The target is an SH3 domain-containing protein from Pseudomonadota.

Target sequence: MHYIFPDGTFVIATKSYQRFYDDPIVLKAGEAALPIGGKETDIEGWLWCRGDDGREGWVPESWLRQDGSRRIAIRDYNAIELSVASGDRLALIFSEGGYLFCRSREGETGWLPDGIMRLDAGN

Starting nanobody, numbered sequentially along the chain: EVQLVESGGGLVQTGGSLRLSCTASGSISSFNYMGWYRQVPGTQYELVAGIFSSGYTSYEDSVKGRFTISRDNAKNTLYLQMNSLKPEDTGMYYCAGRKYPLSLGSWGQGTQVTVSS

Folding the sequences together gives this model.
Amino acid sequence: MHYIFPDGTFVIATKSYQRFYDDPIVLKAGEAALPIGGKETDIEGWLWCRGDDGREGWVPESWLRQDGSRRIAIRDYNAIELSVASGDRLALIFSEGGYLFCRSREGETGWLPDGIMRLDAGN
Amino acid sequence: EVQLVESGGGLVQTGGSLRLSCTASGSISSFNYMGWYRQVPGTQYELVAGIFSSGYTSYEDSVKGRFTISRDNAKNTLYLQMNSLKPEDTGMYYCAGRKYPLSLGSWGQGTQVTVSS
Repeated sequence: MHYIFPDGTFVIATKSYQRFYDDPIVLKAGEAALPIGGKETDIEGWLWCRGDDGREGWVPESWLRQDGSRRIAIRDYNAIELSVASGDRLALIFSEGGYLFCRSREGETGWLPDGIMRLDAGN
Repeated sequence: EVQLVESGGGLVQTGGSLRLSCTASGSISSFNYMGWYRQVPGTQYELVAGIFSSGYTSYEDSVKGRFTISRDNAKNTLYLQMNSLKPEDTGMYYCAGRKYPLSLGSWGQGTQVTVSS
């Protein structure tokens, strides 16, 4: 499920998290993504895809429309993740399928797992 | 559960070479991404090099041109060839792989690389 949060919504990391990869797939609306995973590597609502430039990553299936064997992004997407230390506070922008898209204090945006984040009770 | 074991670390002089290996207890072909990470104790982990399932690779800027990541799915092994080593490459090197989005992944226990001046 995709949820958008009001401006001023924050989360706090309860554990550290190290982003796993640099330079993953980035798509603009209208760009193609080719699903290249198998059912062992895909999970409900997320497809492992390759873009035209060879970069790969997990893409929300609901952000793609079918075009033959290809999928076409219906909105801009960046698979980049953030790294956080326990106690870090980030702006929460939206969630998708149990994963959070956040903005750091430095202005960087990216994905974080929701299982290590809690809503900031002071917001 | 796939276990990863690193080997090939050691003491080497500046300018030398090492080849790290990461051997899996099972198939690595199911990992969408594998990488090498390094840490000096008391610091954060640094992603050194990564390889995607299609063979696309990425490198941290300070190792580009000196390090080469590769994987051999038939041998269930990930490699890191490290050339032109510098003292700042010293650290514990970990192999890791991930098959699900935003998972913590599977990690080895590390192999020490020490580069003397």

All structures and changes in binding described here are computed predictions, and none has been measured.

## Design 1: CDR2 aromatics and Lys99

Is there any binding benefit from p.Phe52Leu/p.Tyr56Ser/p.Lys99Thr?

Result: None. It is a large predicted liability against the starting nanobody, our baseline.

The binder's Phe52 rests against target Tyr21, Pro24, Trp48 and Glu56, and its Tyr56 hydrogen-bonds to target Asp23. Its Lys99 is peripheral. The variant has no reliable pose, so its contacts are unknown, but shrinking both aromatic side chains plausibly leaves gaps.

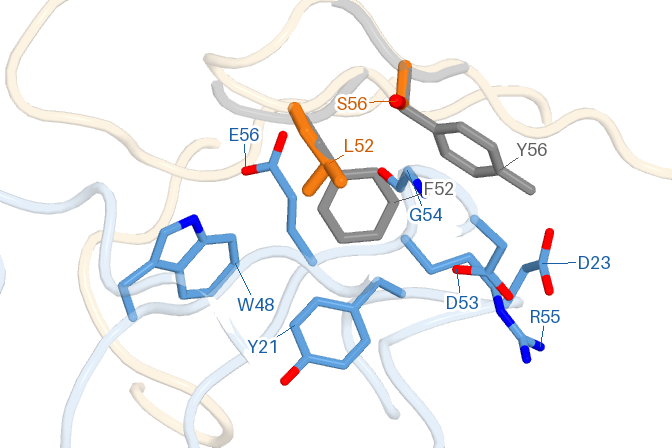
p.Phe52Leu/p.Tyr56Ser overlaid on the baseline pose near target Tyr21, Asp23 and Trp48, with old side chains gray, new ones orange and target residues blue. These views use one predicted model apiece and draw its polar contacts as dashes; the text counts only contacts that most of the models share.

## Design 2: Tyr33 and CDR3

Can we order p.Tyr33Leu/p.Tyr100Phe/p.Leu104Pro without worrying about losing binding?

Result: No, binding is expected to drop.

In the binder, Tyr33 lies against target Phe20 and Tyr21, Tyr100 against target Ile43, and Leu104 against target Tyr17. The variant cannot be placed with confidence. Leucine may fit the aromatic pair less well, or proline may distort CDR3.

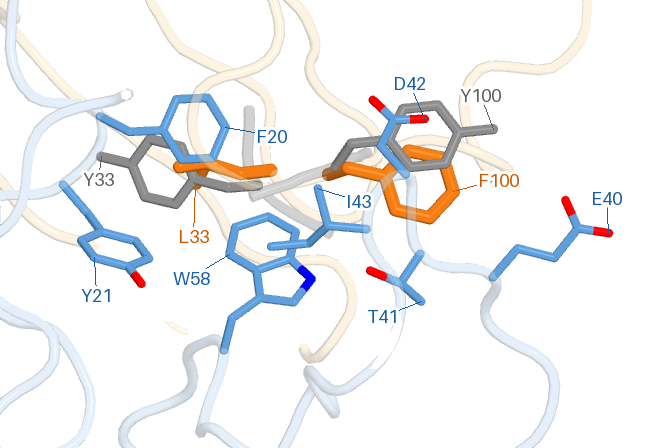
p.Tyr33Leu/p.Tyr100Phe with target Phe20, Tyr21 and Ile43.

## Design 3: across the loops

Is binding gained or reduced with p.Asn32Leu/p.Phe52Leu/p.Gly105Thr?

Result: Reduced, the prediction says.

The binder's Asn32 in CDR1 meets target Thr41, Trp48 and Trp58, while its Gly105 only grazes target Phe20. No dependable pose emerges. Losing the binder's Phe52 ring is a suspect shared with Design 1, though neither design isolates it.

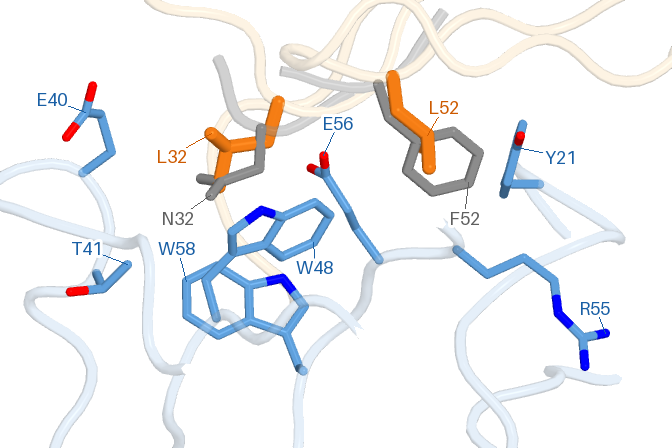
p.Asn32Leu/p.Phe52Leu with target Tyr21, Thr41, Trp48 and Trp58.

## Design 4: the end of CDR3

Is it correct that p.Leu104Arg/p.Gly105Ala outperforms the baseline?

Result: Incorrect; it is predicted to underperform.

A long, charged side chain replaces the binder's leucine beside target Tyr17, and the neighbouring glycine gains a methyl group. The pose becomes uncertain. Lost hydrophobic contact or reduced backbone freedom could be responsible.

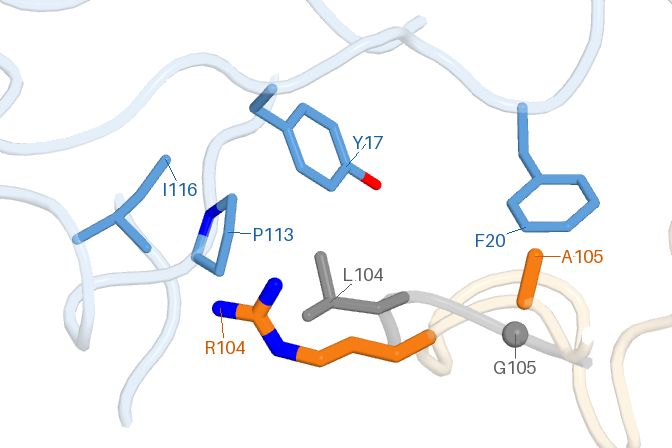
p.Leu104Arg/p.Gly105Ala overlaid on the baseline pose near target Tyr17 and Phe20.

## Design 5: around target Phe20

What is the verdict on p.Tyr33Met/p.Ala96Trp/p.Lys99Leu?

Result: Unfavourable, with much weaker predicted binding.

The binder's Tyr33 and Ala96 both touch target Phe20, whose backbone also hydrogen-bonds to the binder's framework Tyr37. With no trustworthy pose, we can only infer that tryptophan crowds a space suited to alanine, or that flexible methionine poorly replaces a ring.

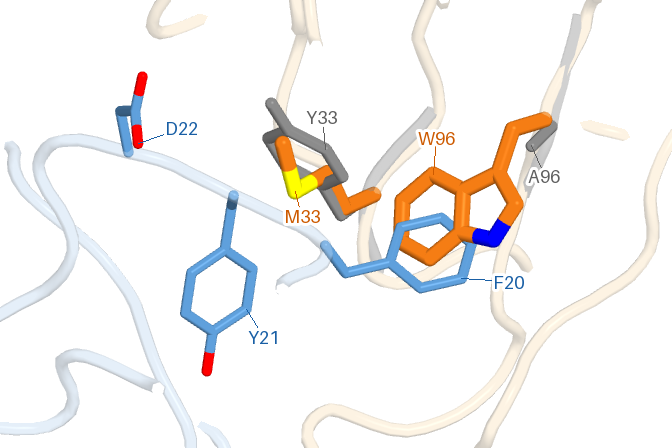
p.Tyr33Met/p.Ala96Trp overlaid on the baseline pose near target Phe20 and Tyr21.

## Design 6: polar contacts

Does p.Tyr56Thr/p.Ser58Lys/p.Arg98Phe bring any binding benefit?

Result: None. The predicted penalty is large.

The binder's Arg98 in CDR3 forms a salt bridge with target Glu81 and a hydrogen bond with target Tyr17; phenylalanine can make neither. Threonine probably falls short of the surface that the binder's Tyr56 covers, target Asp23, Gly54 and Arg55. The variant's placement is unresolved, so the blame cannot be divided.

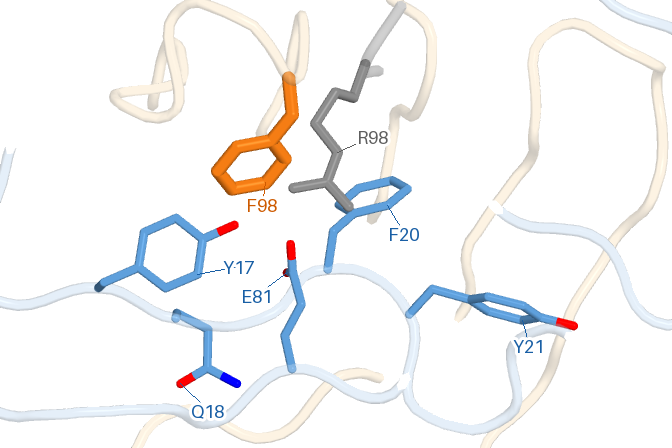
p.Arg98Phe with target Tyr17, Phe20 and Glu81.

## Design 7: leucine and two positive charges

Can we order p.Asn32Leu/p.Phe52Arg/p.Pro101Lys and expect to keep binding?

Result: No, predicted binding falls sharply.

The binder's Pro101 nestles among target Ile43, Trp58 and Tyr99. Like its Phe52, it occupies a largely hydrophobic site where burying a charge would probably be costly. There is no credible pose to check this against.

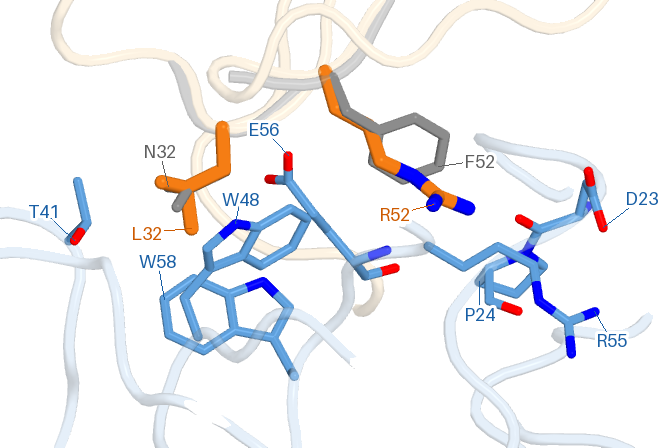
p.Asn32Leu/p.Phe52Arg overlaid on the baseline pose near target Thr41, Trp48 and Glu56.

## Design 8: Ser58, Arg98 and Leu102

Is binding gained or reduced with p.Ser58Asn/p.Arg98Ile/p.Leu102Lys?

Result: Gained, as modelled, and this becomes the baseline.

In CDR2, Ser58 hardly reached the target, whereas the longer Asn58 contacts target Asp22 and Asp23 and hydrogen-bonds to the Asp22 backbone. The binder's Ile98 keeps contact with target Phe20 but gives up arginine's polar bonds. Its Lys102 takes over the salt bridge to target Glu81, while losing leucine's contacts with target Tyr17, Trp111, Leu112 and Pro113. The new polar contacts may outweigh those losses, but no single substitution can be credited.

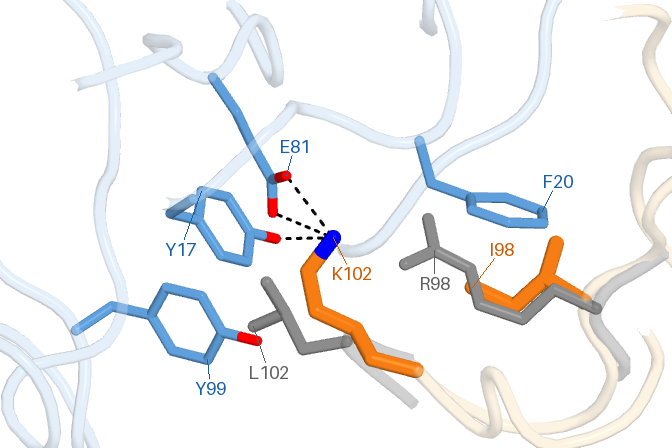
p.Arg98Ile/p.Leu102Lys with target Tyr17, Phe20, Glu81 and Tyr99, the old binder overlaid on the new pose.

## Design 9: three aromatic positions

Is it correct that p.Tyr33Ala/p.Phe52Thr/p.Tyr100Asn binds better than the baseline?

Result: Incorrect; it is computed to bind far worse.

The binder loses both rings that meet target Tyr21, along with Tyr100, which in this baseline hydrogen-bonds to the backbone of target Ile36. No convincing pose is found. The small replacements probably leave too little surface to hold the target.

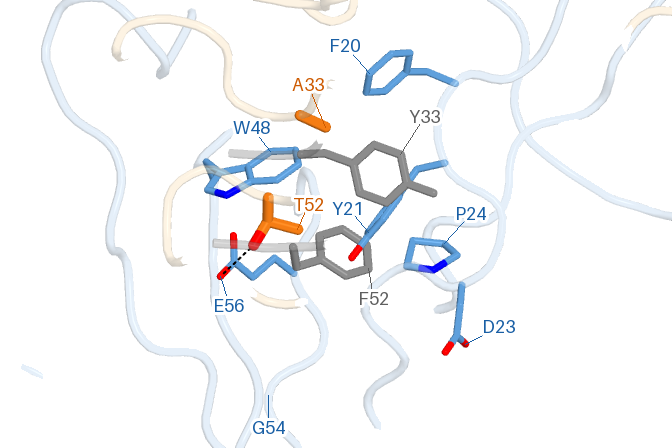
p.Tyr33Ala/p.Phe52Thr with target Phe20, Tyr21 and Trp48.

## Design 10: Ser53 and Asn58

What is the verdict on p.Ser53Tyr/p.Asn58Leu?

Result: Unfavourable, with weaker predicted binding.

The binder's Ser53 hydrogen-bonds to target Arg50 and Glu56; tyrosine instead leans on target Thr41. The binder's Leu58 has no amide to bond with the backbone of target Asp22 and only brushes target Asp23. The pose shifts, and the likely cost is trading polar contacts for poorly matched bulk.

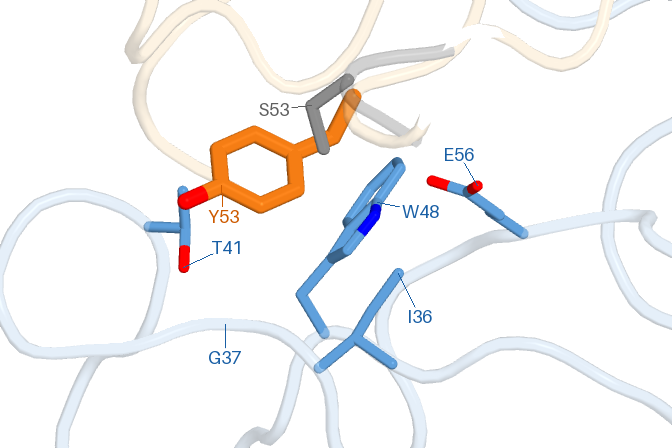
p.Ser53Tyr with target Thr41, Trp48 and Glu56, the old binder overlaid on the new pose.

## Design 11: Asn32 and Ser53

Is there any binding benefit from p.Asn32Leu/p.Ser53His?

Result: Yes, a predicted benefit, and both substitutions enter the baseline.

The binder's Asn32 was down to touching target Trp48, while Leu32 also reaches target Thr41 and Trp58. Its His53 gives up serine's bond to target Arg50 and holds target Glu56 through the binder's backbone. Leucine against tryptophans is an attractive explanation, though not isolated here. It also suggests that Designs 3 and 7 suffered from their other substitutions.

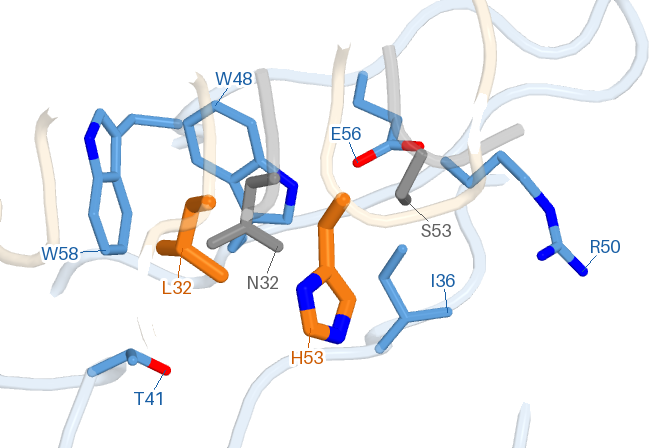
p.Asn32Leu/p.Ser53His with target Thr41, Trp48, Arg50, Glu56 and Trp58.

## Design 12: lysines in CDR2

Can we order p.Phe52Lys/p.Ser54Lys/p.Ser103Trp without risking binding?

Result: No, a steep drop is expected.

The binder's Ser54 hydrogen-bonds to target Glu56 through both side chain and backbone, and its Ser103 skims target Tyr17 and Phe20. Lysines might seem natural partners for a glutamate, yet the pose is undetermined. They probably replace neither serine's short-range fit nor the binder's Phe52 ring against target Trp48.

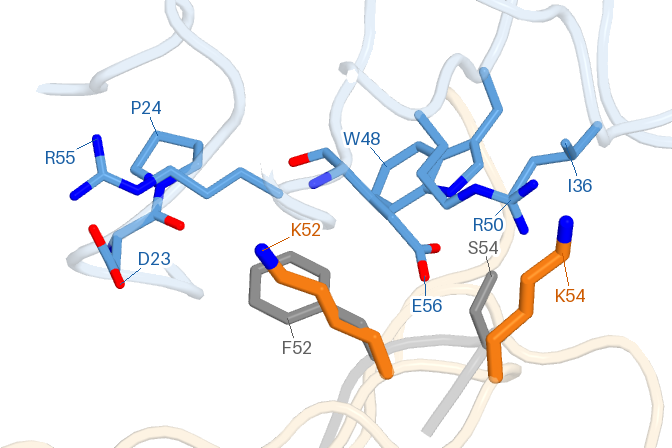
p.Phe52Lys/p.Ser54Lys overlaid on the baseline pose near target Trp48, Arg50 and Glu56.

## Design 13: Phe52, Gly97 and Leu104

Is binding gained or reduced with p.Phe52Ala/p.Gly97Tyr/p.Leu104Asp?

Result: Greatly reduced, by prediction.

The binder's Leu104 now touches target Lys15, Tyr17 and Ile116, a mostly nonpolar patch that may disfavour aspartate. Alanine removes the binder's Phe52 ring, and tyrosine adds bulk where its Gly97 just reaches target Phe20. Without a reliable pose, each remains a suspect.

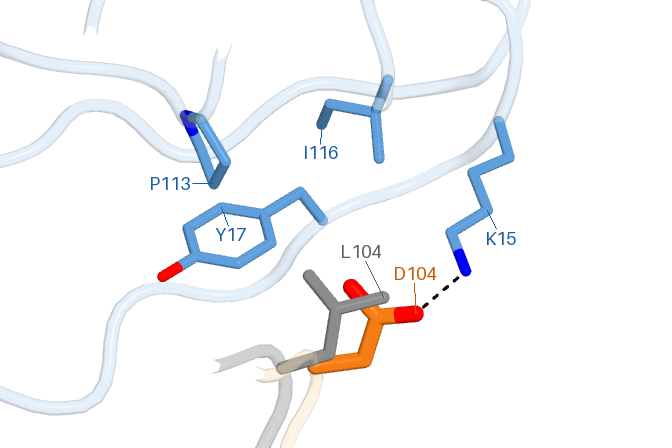
p.Leu104Asp with target Lys15, Tyr17 and Ile116.

## Design 14: Ile98 and Gly105

Is it correct that p.Ile98Tyr/p.Gly105Pro outperforms the baseline?

Result: Incorrect; predicted binding is far weaker.

Both binder positions border target Phe20, the isoleucine closely and the glycine marginally. The variant gives no clear pose. Proline restricts a backbone that glycine leaves free, so it may misshape CDR3, but the tyrosine's share is unknown.

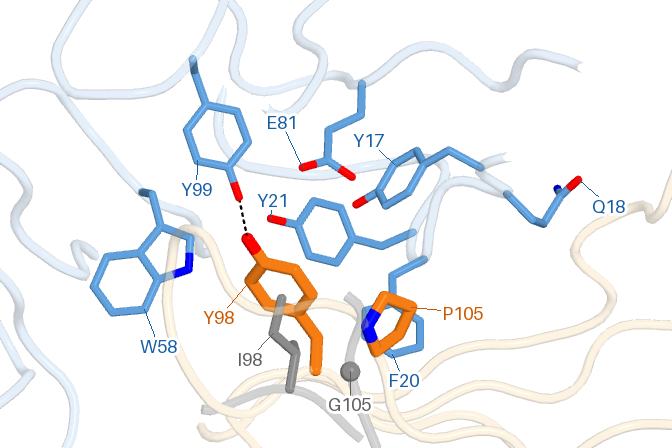
p.Ile98Tyr/p.Gly105Pro with target Phe20, Tyr21 and Trp58.

## Design 15: His53 and Ile98

What is the verdict on p.His53Ser/p.Ile98Tyr?

Result: Unfavourable; modelled binding weakens.

The binder's Ser53 regains a side-chain hydrogen bond to target Glu56, and its Tyr98 extends beyond target Phe20 to Tyr21 and Trp58. These local gains do not explain the outcome. Losses elsewhere might: binder Tyr33 no longer bonds to the backbone of target Phe20, binder Pro101 leaves target Trp46, and binder Lys102 loses the baseline's salt bridge to target Glu44.

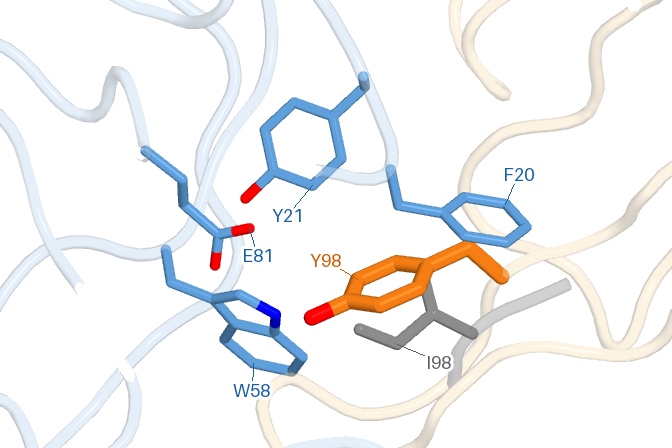
p.Ile98Tyr with target Phe20, Tyr21 and Trp58.

## Design 16: the middle of CDR3

Does p.Tyr100Asp/p.Pro101Leu offer any binding benefit?

Result: None. It is a major predicted liability.

The binder's Tyr100 now lies against target Glu40, which aspartate scarcely touches and may repel. Its Leu101 keeps proline's contacts with target Ile43, Trp46 and Trp58 and adds target Tyr99, but may leave the loop less rigid. Binder Lys102 again loses its salt bridge to target Glu44.

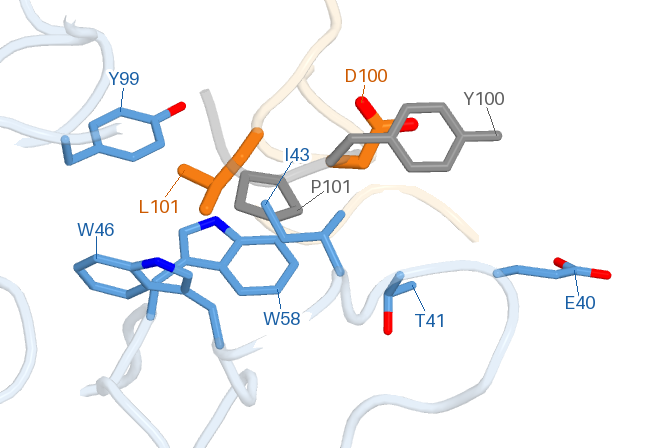
p.Tyr100Asp/p.Pro101Leu with target Glu40, Ile43, Trp46 and Trp58.

## Design 17: Phe52 and two glycines

Can we safely order p.Phe52Ile/p.Gly55Ser/p.Gly97Ser without losing binding?

Result: No, binding is predicted to fall a long way.

The binder's Gly55 and Gly97 make only glancing contact, with target Glu56 and Phe20 respectively, but may help shape their loops. Isoleucine keeps binder position 52 hydrophobic without offering a flat face to target Tyr21 and Trp48. The pose is unreliable, so both explanations remain inferences.

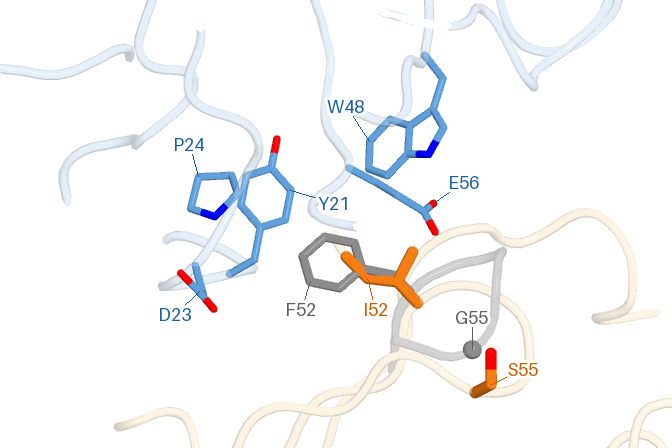
p.Phe52Ile/p.Gly55Ser overlaid on the baseline pose near target Tyr21, Trp48 and Glu56.

## Design 18: His53, Ile98 and Tyr100

Is binding gained or reduced with p.His53Ser/p.Ile98Tyr/p.Tyr100Ser?

Result: Gained, in the prediction, making this the baseline.

The binder's Ser53 hydrogen-bonds to target Arg50 and Glu56. Its Tyr98 lies against target Phe20, Tyr21 and Trp48 and hydrogen-bonds to target Trp58. Its Ser100 touches target Thr41, where tyrosine met target Glu40.

Only p.Tyr100Ser separates this from Design 15, so in this background it turns a predicted loss into a gain. The smaller side chain plausibly lets CDR3 settle and Tyr98 fit among the target's aromatic rings.

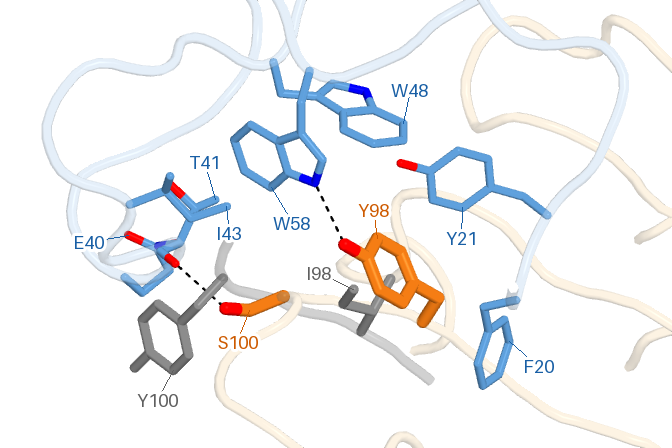
p.Ile98Tyr/p.Tyr100Ser with target Phe20, Tyr21, Thr41, Trp48 and Trp58.

## Design 19: arginines and Lys102

Is it correct that p.Tyr33Arg/p.Phe52Arg/p.Lys102Ala beats the baseline?

Result: Incorrect; it is expected to underperform badly.

The binder's Lys102 now only grazes target Asp42, so alanine removes little direct contact. The likelier cause is putting charges in place of the binder's rings against target Phe20, Tyr21 and Trp48, though no dependable pose confirms it.

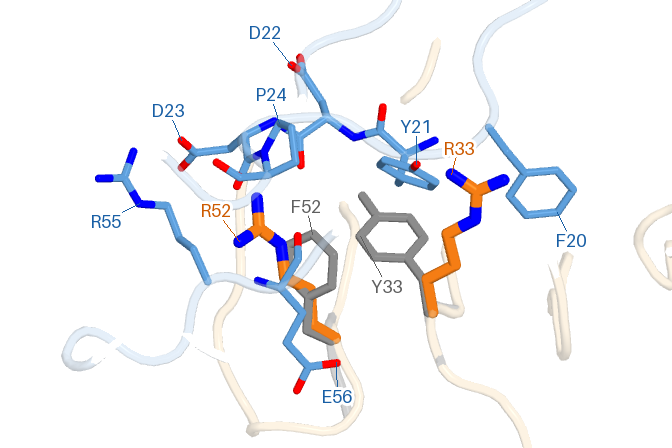
p.Tyr33Arg/p.Phe52Arg overlaid on the baseline pose near target Phe20, Tyr21 and Asp23.

## What the target wants

Design 18 is the best overall, with a confidently modelled interface and far better predicted binding than the start. It carries p.Asn32Leu/p.Ser58Asn/p.Arg98Tyr/p.Tyr100Ser/p.Leu102Lys.

Final nanobody: EVQLVESGGGLVQTGGSLRLSCTASGSISSFLYMGWYRQVPGTQYELVAGIFSSGYTNYEDSVKGRFTISRDNAKNTLYLQMNSLKPEDTGMYYCAGYKSPKSLGSWGQGTQVTVSS

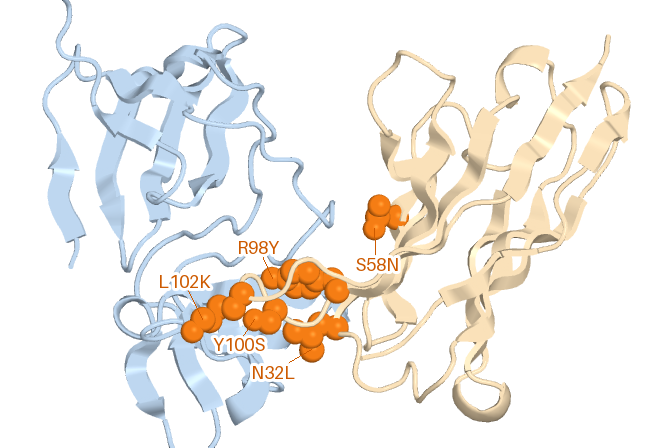
The whole final complex, with the target pale blue, the binder pale orange and side chains that differ from the start as orange spheres.

The predictions favour covering the target's aromatic surface, Phe20, Tyr21, Trp48 and Trp58, with rings at binder positions 33, 37, 52 and 98, supported by Leu32, a small Ala96 and Pro101. The binder's Tyr98 is favoured when paired with a small serine at 100.

Along the polar edge, they favour hydrogen-bonding side chains in CDR2: Ser53 and Ser54 for target Arg50 and Glu56, and Tyr56 and Asn58 for target Asp22 and Asp23. The binder's Lys102 changes partners between designs and looks less central.

They disfavour replacing the binder's Tyr33, Phe52 or Tyr56, putting charge on hydrophobic contacts, placing aspartate near target Glu40, and altering the binder's loop glycines. Those substitutions always came with others, so the warnings rest on combinations and say less about any one position.